A glycine, the one residue with no side chain, sits in a strand between a glutamine and an isoleucine at the site considered here. The target is a putative type IV pilus assembly PilZ protein from Desulfobacterales, possibly a single domain of it.

Target sequence: MRPDERRKYPRIKTDNLMSYACTDDTGQELNQGIGTALDISQGGLLLESHSPIEAKKILLTFIDPDNEFFEINGEIAYCKEIKTGMFQTGIRFSENNKNIRKAIVSIVKTYNVQKQSEK

Starting minibinder, 70 residues: SEEDQYALFYAKLAAKGKLRGKNAIMRLPGKLYIVLVDPPKRTDKTVTVTVRFLDEKGNVLSEKTVTLPQ

Co-folded model of the target and the binder:
């Protein structure tokens, strides 16, 4: 992948709940939890959570409005405490595939439904 | 409530066999929860999942029962 192509995929704002499961370098499961995806692109995702995520690899799962499950594998690029008890984790997807594209379409669909219902 | 949203999300994962492990540690502002999800109970038409939020000592702080169509 050329470096400049990662910057061609805009980040789409969202607030979808995500289940996460972390593993270490050996594949041992470390922890899991729930966070909120704040944005997503084909190259990565920003996850907000109430616990630090200190791992190398992460599996993300979410459910679209049609109850379809999407699983995304990624690597943690950084984890930053933005205020007491609130963490933001940058996640890099290791490959661009059709599952990531389907997940992005589903997240856009979920976001639009939520915005229409807030009135 | 935030607890209601989390319980629904965990229940959906459990009902579809997508929940990894039996518990998770979750911190909300000013709180630390251990989340336990019971095995789903199924009927012909529904699946029912009980989600419990515990403190670090194991006391049940909250219990949510979610019924979903099957």
């Amino acid at each position: 992948m050329r470096p400049d192509e990662r910057r061609k995929y805009p980040r789409i704002k969202t607030d979808n709940l995500m289940s996460y499961a972390c593993t270490d370098d050996t594949g041992q499961e470390l922890n899991q939890g729930i966070g909120t995806a704040l944005d997503i692109s084909q190259g990565g995702l920003l996850l907000e959570s109430h616990s630090p995520i200190e791992a190398k690899k992460i599996l993300l799962t979410f459910i679209d409005p049609d109850n379809e499950f999407f699983e995304i594998n990624g690597e943690i690029a950084y984890c930053k405490e933005i205020k007491t008890g609130m963490f933001q984790t940058g996640i890099r997807f290791s490959e661009n595939n059709k599952n990531i594209r389907k997940a992005i379409v589903s997240i856009v669909k979920t976001y639009n439904v939520q915005k229409q219902s807030e009135k | 409530s935030e607890e209601d949203q989390y319980a629904l999300f965990y229940a959906k994962l459990a009902a579809k066999g997508k929940l990894r492990g039996k518990n998770a540690i979750m911190r909300l502002p000013g709180k630390l929860y251990i989340v336990l999800v019971d095995p789903p109970k199924r009927t012909d038409k529904t699946v029912t999942v009980t989600v419990r939020f515990l403190d670090e000592k194991g006391n049940v702080l909250s219990e949510k029962t979610v019924t979903l169509p099957q």

All structures and binding outcomes here are predicted, and none has been measured. Replacements are made in the binder, and the residues they contact belong to the target.

## Mutant 1: positions 22 and 33

Lys22 to Pro with Tyr33 to Arg is predicted to bind far more tightly than the start and becomes the current lead. The start has no reliable docking arrangement, and neither new residue contacts the target consistently. The benefit may be indirect, perhaps from proline stiffening its loop.

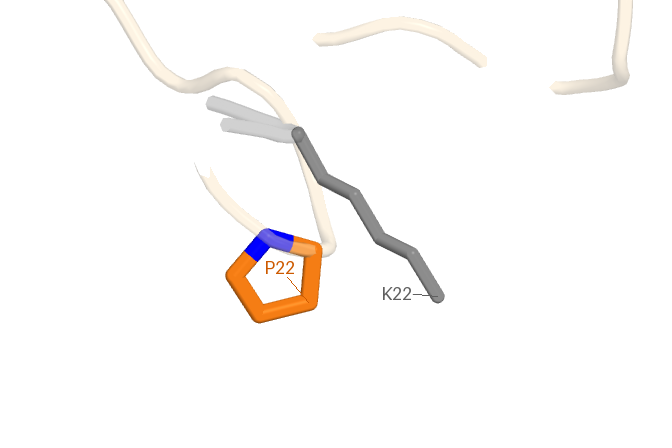
Lys22 to Pro, with the old binder laid onto the new pose and no target residue near enough to draw; close-ups show old side chains gray, new ones orange and target residues blue. Each close-up shows one of several predicted models, with close polar atoms joined by dashes; the text follows the consensus of the predictions, so the two can differ.

## Mutant 2: positions 9, 13 and 20

Phe9 to Leu, Leu13 to Met and Arg20 to Ala bring a large predicted loss. On the binder's first helix, Leu9 keeps target Ile34 and Ile63 but gives up Leu17, Met18 and Ser19, while Met13 trades Ile63 for Ser19 and Thr61. In the loop, Ala20 cannot keep the salt bridge to target Glu29.

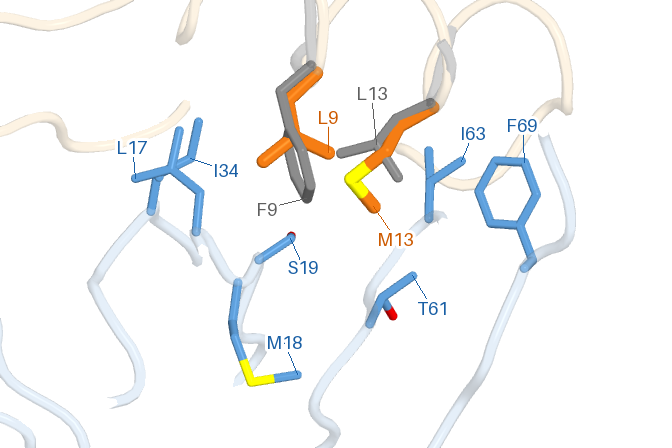
Phe9 to Leu and Leu13 to Met, with target Leu17, Ile34, Ile63 and Phe69.

## Mutant 3: positions 24 to 26

With Ala24 to Phe, Ile25 to Val and Met26 to Phe, the modelled interaction gets much weaker, and no dependable pose remains. In the current lead, Met26 lies across target Gln32, Gly33 and Ile34 from the binder's first strand. Rigid rings may fit poorly against this stretch.

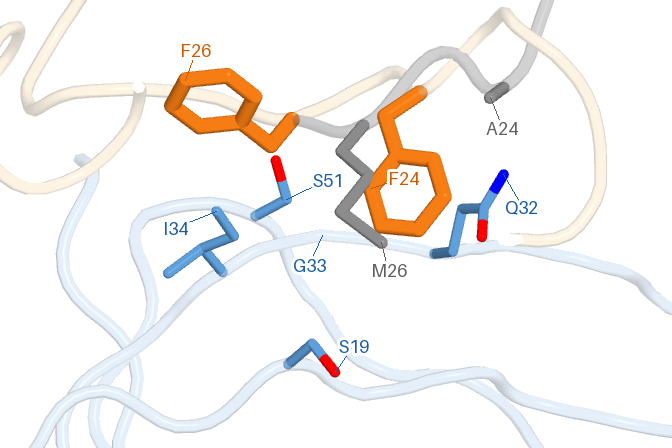
Ala24 to Phe and Met26 to Phe, laid onto the earlier pose beside target Gln32, Gly33 and Ile34.

## Mutant 4: positions 6, 18 and 28

Tyr6 to Pro, Lys18 to Ala and Leu28 to Arg are predicted to weaken binding greatly, leaving the docking uncertain. Tyr6 and Leu28 normally cover target Ile34, and Lys18 rests on Phe69 while pairing with Glu71. Proline could also disturb the helix, and arginine suits a nonpolar patch poorly.

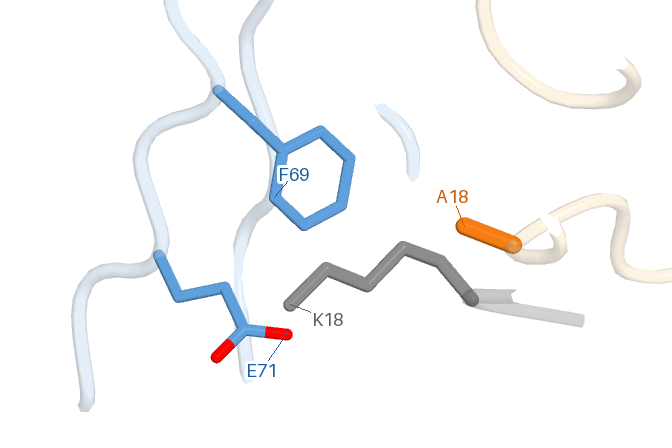
Lys18 to Ala, with target Phe69 and Glu71.

## Mutant 5: positions 13 and 18

Leu13 to Tyr with Lys18 to Leu underperforms badly in silico. Tyr13 gains hydrogen bonds to target Thr61 and Phe62 but leaves Phe69, and Leu18 drops the Glu71 salt bridge. Binder Phe9 and Lys16 lose packing too, suggesting that the larger ring unsettles its neighbours.

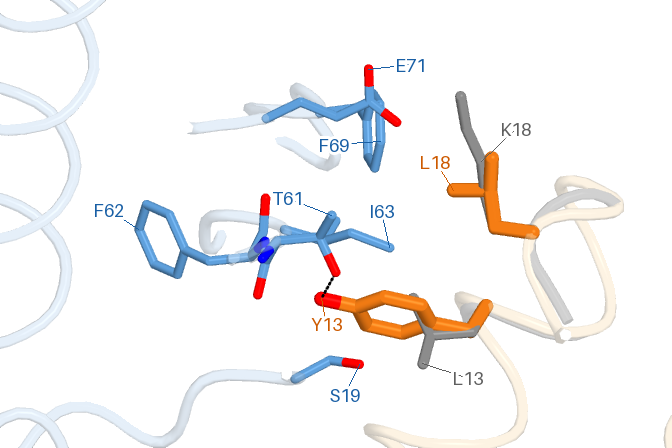
Leu13 to Tyr and Lys18 to Leu, with target Thr61, Phe62, Phe69 and Glu71.

## Mutant 6: positions 5, 9 and 25

Gln5 to Glu, Phe9 to His and Ile25 to Glu give a predicted gain, making this the current lead. His9 retains a ring against target Leu17, Met18 and Ile34, trades Ile63 for Phe62, and hydrogen-bonds to Ser19. Binder Lys16 picks up Ile63 and Asn67, although Lys18 loses its salt bridge. Position 5 still grazes Leu17, and position 25 keeps its backbone bond to Gln32. Histidine's polar ring plausibly helps, but its share is not isolated.

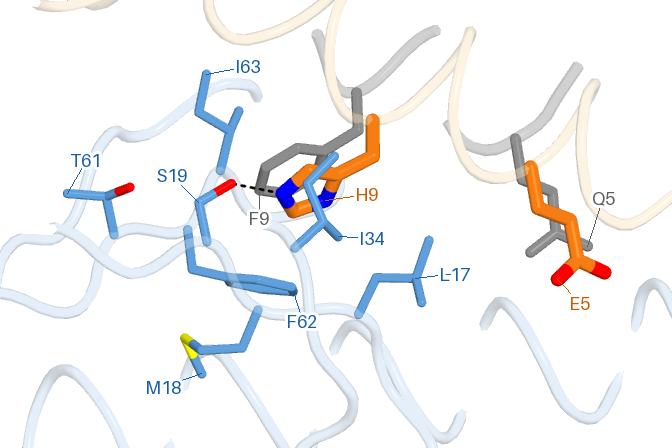
Phe9 to His and Gln5 to Glu, with target Leu17, Met18, Ser19 and Phe62.

## Mutant 7: positions 10, 20 and 29

A large predicted loss follows Tyr10 to Val, Arg20 to His and Pro29 to Ala. Position 10 remains peripheral, but His20 lacks arginine's salt bridges to target Glu29 and Glu71, and Ala29 lets go of His50. The binder shifts, breaking its His9 bond to target Ser19.

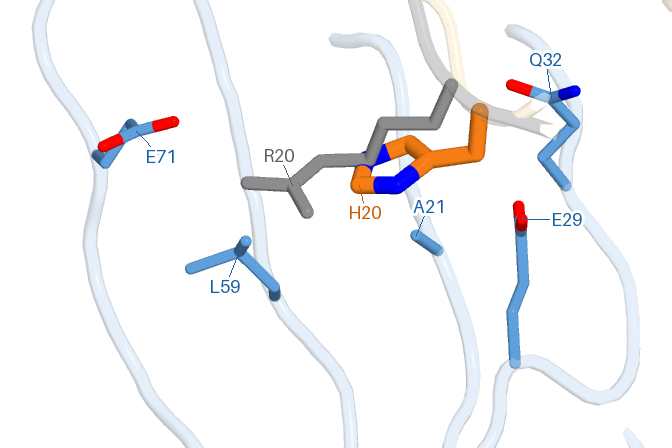
Arg20 to His, with target Ala21, Glu29, Gln32 and Glu71.

## Mutant 8: positions 10, 18 and 29

Tyr10 to Leu, Lys18 to Arg and Pro29 to Lys are predicted to bind much more weakly. The binder docks differently: Leu10 meets target Leu17 and Ile34, Arg18 pairs with Glu71, and Lys29 leaves His50 for Asp15. These contacts belong to another arrangement, so they are not simple additions to the old interface.

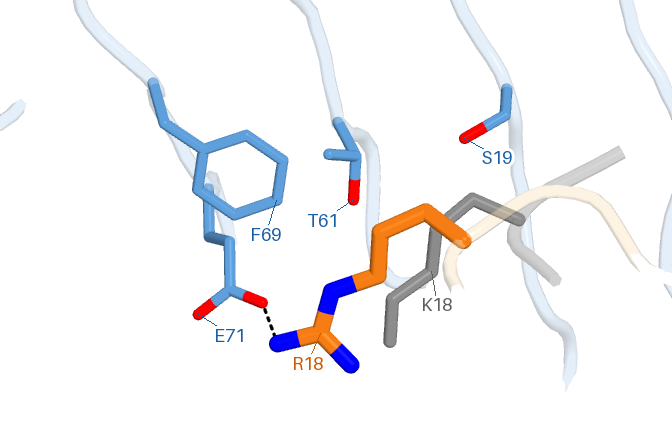
Lys18 to Arg, with the old binder laid onto the new pose near target Ser19, Thr61, Phe69 and Glu71.

## Mutant 9: positions 18 and 28

The modelled interaction gets weaker with Lys18 to Arg and Leu28 to Ala. Arginine rests on target Phe69 as lysine does, whereas Ala28 loses Ile34 and only brushes His50. Lost hydrophobic cover is the likelier cause.

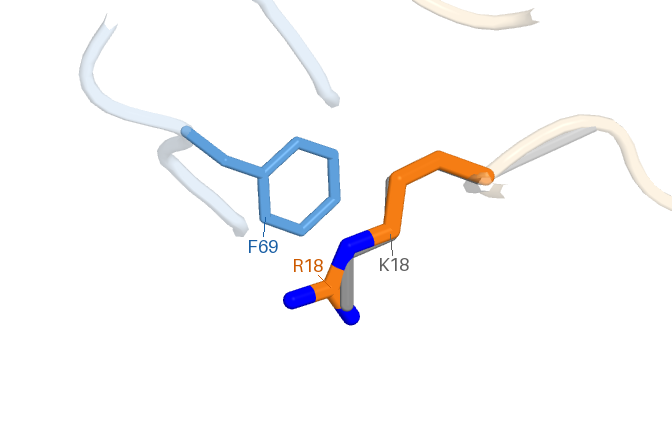
Lys18 to Arg beside target Phe69.

## Mutant 10: positions 5 and 27

Glu5 to Gln with Arg27 to Glu leaves predicted binding about the same, and the current lead stays. Gln5 remains marginal. Glu27 adds hydrogen bonds to target Tyr20, Asn31 and Ser51 and preserves the backbone pairing with Gln32 and Ile34. Tolerance of a charge reversal suggests that the backbone matters most here.

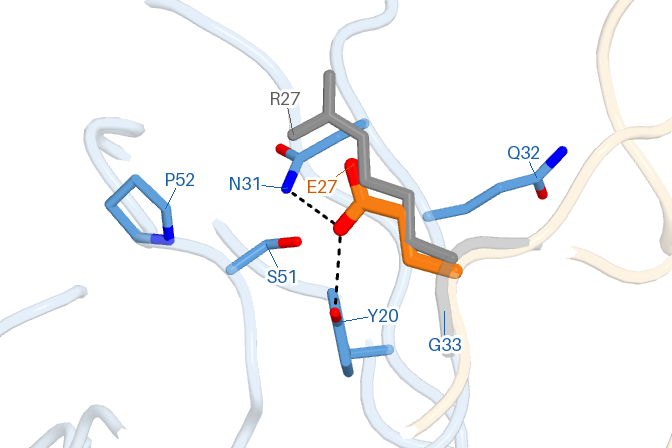
Arg27 to Glu, with target Tyr20, Asn31, Gln32 and Ser51.

## Mutant 11: positions 5 and 20

Glu5 to Met and Arg20 to Leu make little difference in silico and are not kept. Met5 hardly reaches the target. Leu20 loses both salt bridges yet holds the backbone bond to target Gln32. Those charge pairs thus look dispensable, and their loss is a weak explanation for mutants 2 and 7.

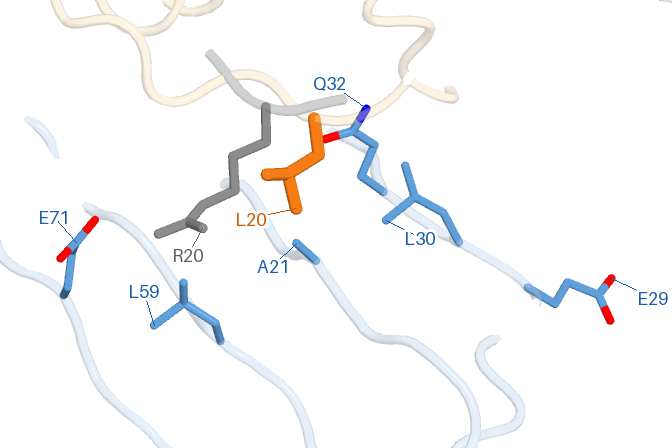
Arg20 to Leu, with target Glu29, Gln32 and Glu71.

## Mutant 12: positions 20, 27 and 29

Arg20 to Leu, Arg27 to Trp and Pro29 to Met are predicted to weaken binding. The pose moves, and Leu20 settles against target Ser19, Tyr20, Ala21 and Thr61. Trp27 touches His50 but loses the strand pairing, while Met29 has no lasting contact. Since Leu20 is tolerated in mutant 11, suspicion falls on the strand replacements.

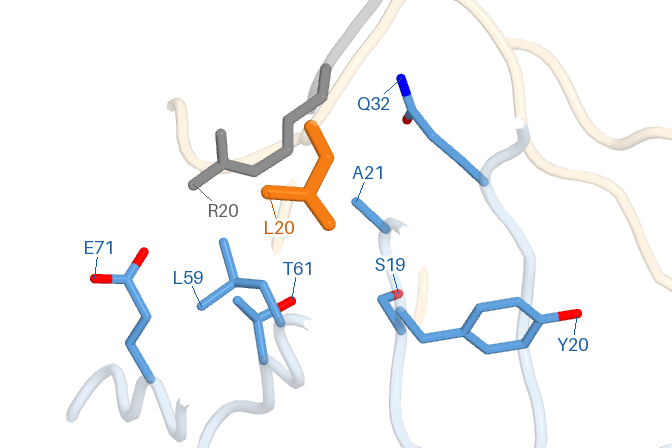
Arg20 to Leu, with target Ser19, Tyr20, Ala21 and Thr61.

## Mutant 13: positions 13 and 27

Leu13 to Glu with Arg27 to Met strongly underperforms in silico. In a different pose, Glu13 bonds to target Thr36 and His50, and Met27 abandons strand pairing for Ile63 and Phe69. Placing a charge where leucine covers those two nonpolar residues may drive the rearrangement.

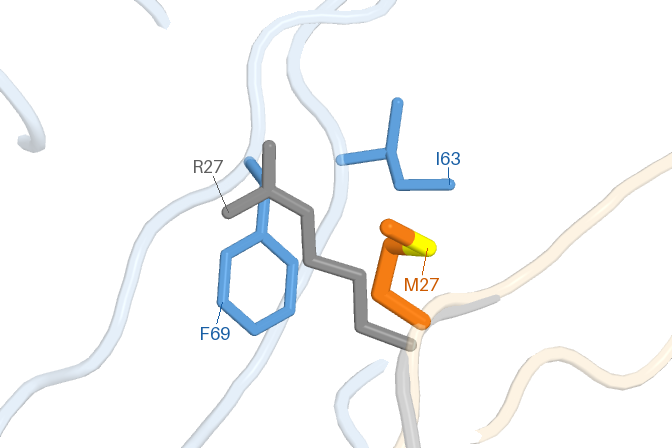
Arg27 to Met, with the old binder laid onto the new pose near target Ile63 and Phe69.

## Mutant 14: positions 9 and 16

Predicted binding holds roughly level with His9 to Leu and Lys16 to Ser, so the current lead stands. Leu9 contacts target Ile34 and Ile63, without the Ser19 bond. Ser16 trades Ile63 and Asn67 for Phe69, and binder Lys18 regains Glu71. Neither histidine nor Lys16 appears essential, and Leu9 is less likely to explain mutant 2.

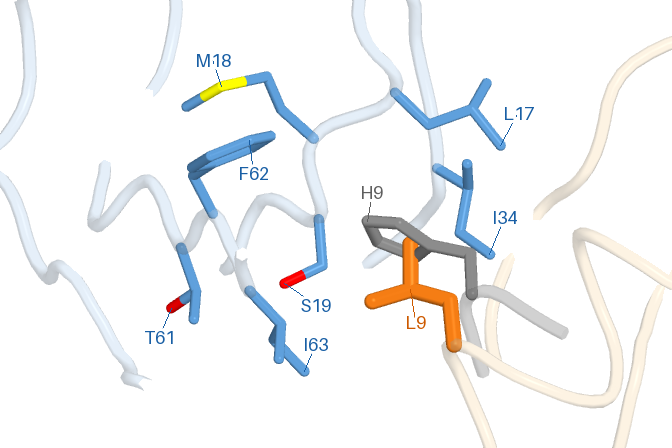
His9 to Leu, with target Ser19, Ile34 and Ile63.

## Mutant 15: positions 9, 18 and 21

His9 to Tyr, Lys18 to Arg and Gly21 to Glu produce a large predicted loss. Tyr9 packs broadly and bonds to the backbone of target Ser19 and Thr61, and Arg18 pairs with Glu71, but binder Lys16 loses its hold. Glu21 puts a negative charge near target Glu29 and removes a flexible loop glycine, either of which could hurt.

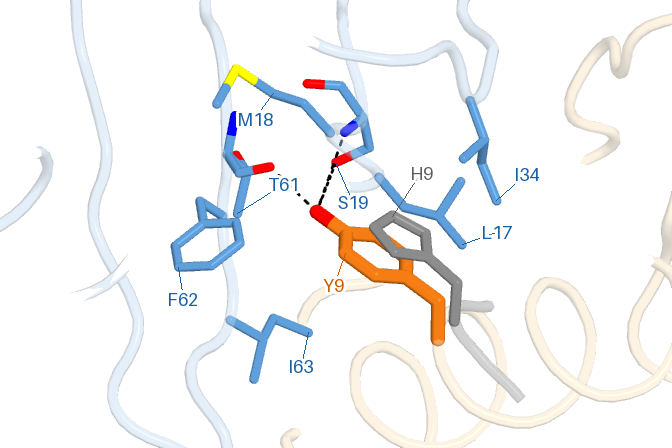
His9 to Tyr, with target Ser19, Thr61 and Ile63.

## Mutant 16: positions 5 and 9

Glu5 to Asp with His9 to Tyr is predicted to bind more weakly. Asp5 stays at the fringe, while Tyr9 repeats its new bonds and binder Lys16 again leaves target Ile63 and Asn67. Mutant 14 tolerates that departure, so the contacts do not fully explain this loss. Tyrosine may be too bulky, or aspartate may destabilize the helix.

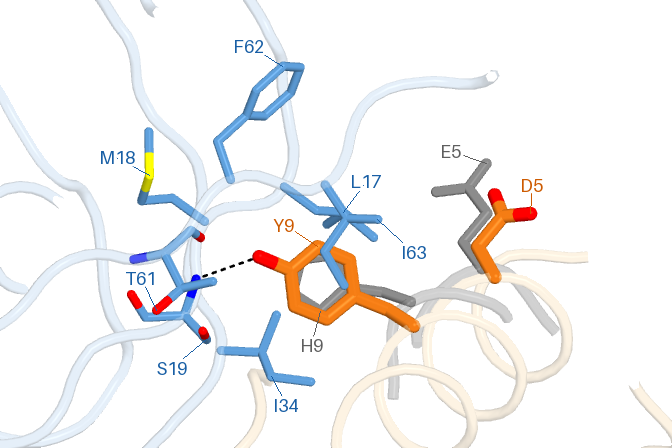
His9 to Tyr and Glu5 to Asp, with target Leu17, Ser19 and Thr61.

## Mutant 17: positions 6, 18 and 28

With Tyr6 to Phe, Lys18 to Met and Leu28 to Tyr, the modelled interaction gets far weaker. Phe6 keeps target Leu17 and Ile34, and Met18 keeps Phe69. Tyr28, however, leaves Ile34 for His50, Thr84 and Gly85. Binder Arg20 and Glu25 lose their backbone bonds to Gln32, suggesting a displaced loop and strand.

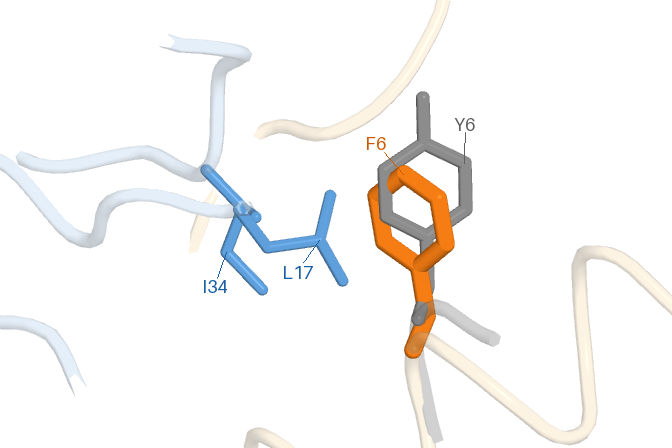
Tyr6 to Phe, with target Leu17 and Ile34.

## What the target wants

Mutant 6 is the best design overall, carrying Glu5, His9, Pro22, Glu25 and Arg33. It is predicted to bind far more tightly than the start, with a confidently modelled interface.

Final sequence: SEEDEYALHYAKLAAKGKLRGPNAEMRLPGKLRIVLVDPPKRTDKTVTVTVRFLDEKGNVLSEKTVTLPQ

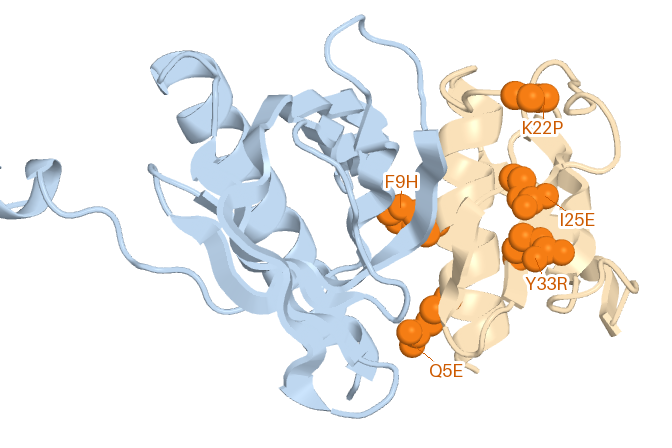
The final complex, with the target pale blue, the binder pale orange and side chains that differ from the start as orange spheres.

The predictions favor a helix covering the target's nonpolar patches, with binder Tyr6 on Leu17 and Ile34, and Leu13 on Ile63 and Phe69. Position 9 accepts histidine, which reaches target Ser19, or leucine in the company of Ser16. Beside the helix, they favor backbone bonds from binder positions 20, 25 and 27 to target Gln32, with 27 also pairing with Ile34. Flexible Met26 lies over target Gly33, Leu28 covers Ile34, and Pro29 meets His50.

Every mutant altering binder Leu13, Lys18, Leu28 or Pro29 fares worse in prediction, though always alongside other replacements. Positions 5, 16, 20 and 27 allow some variety. The models discourage tyrosine at 9, added rings at 24 and 26, an acid near target Glu29, and extra hydrogen bonds or salt bridges gained at the cost of hydrophobic fit or strand pairing.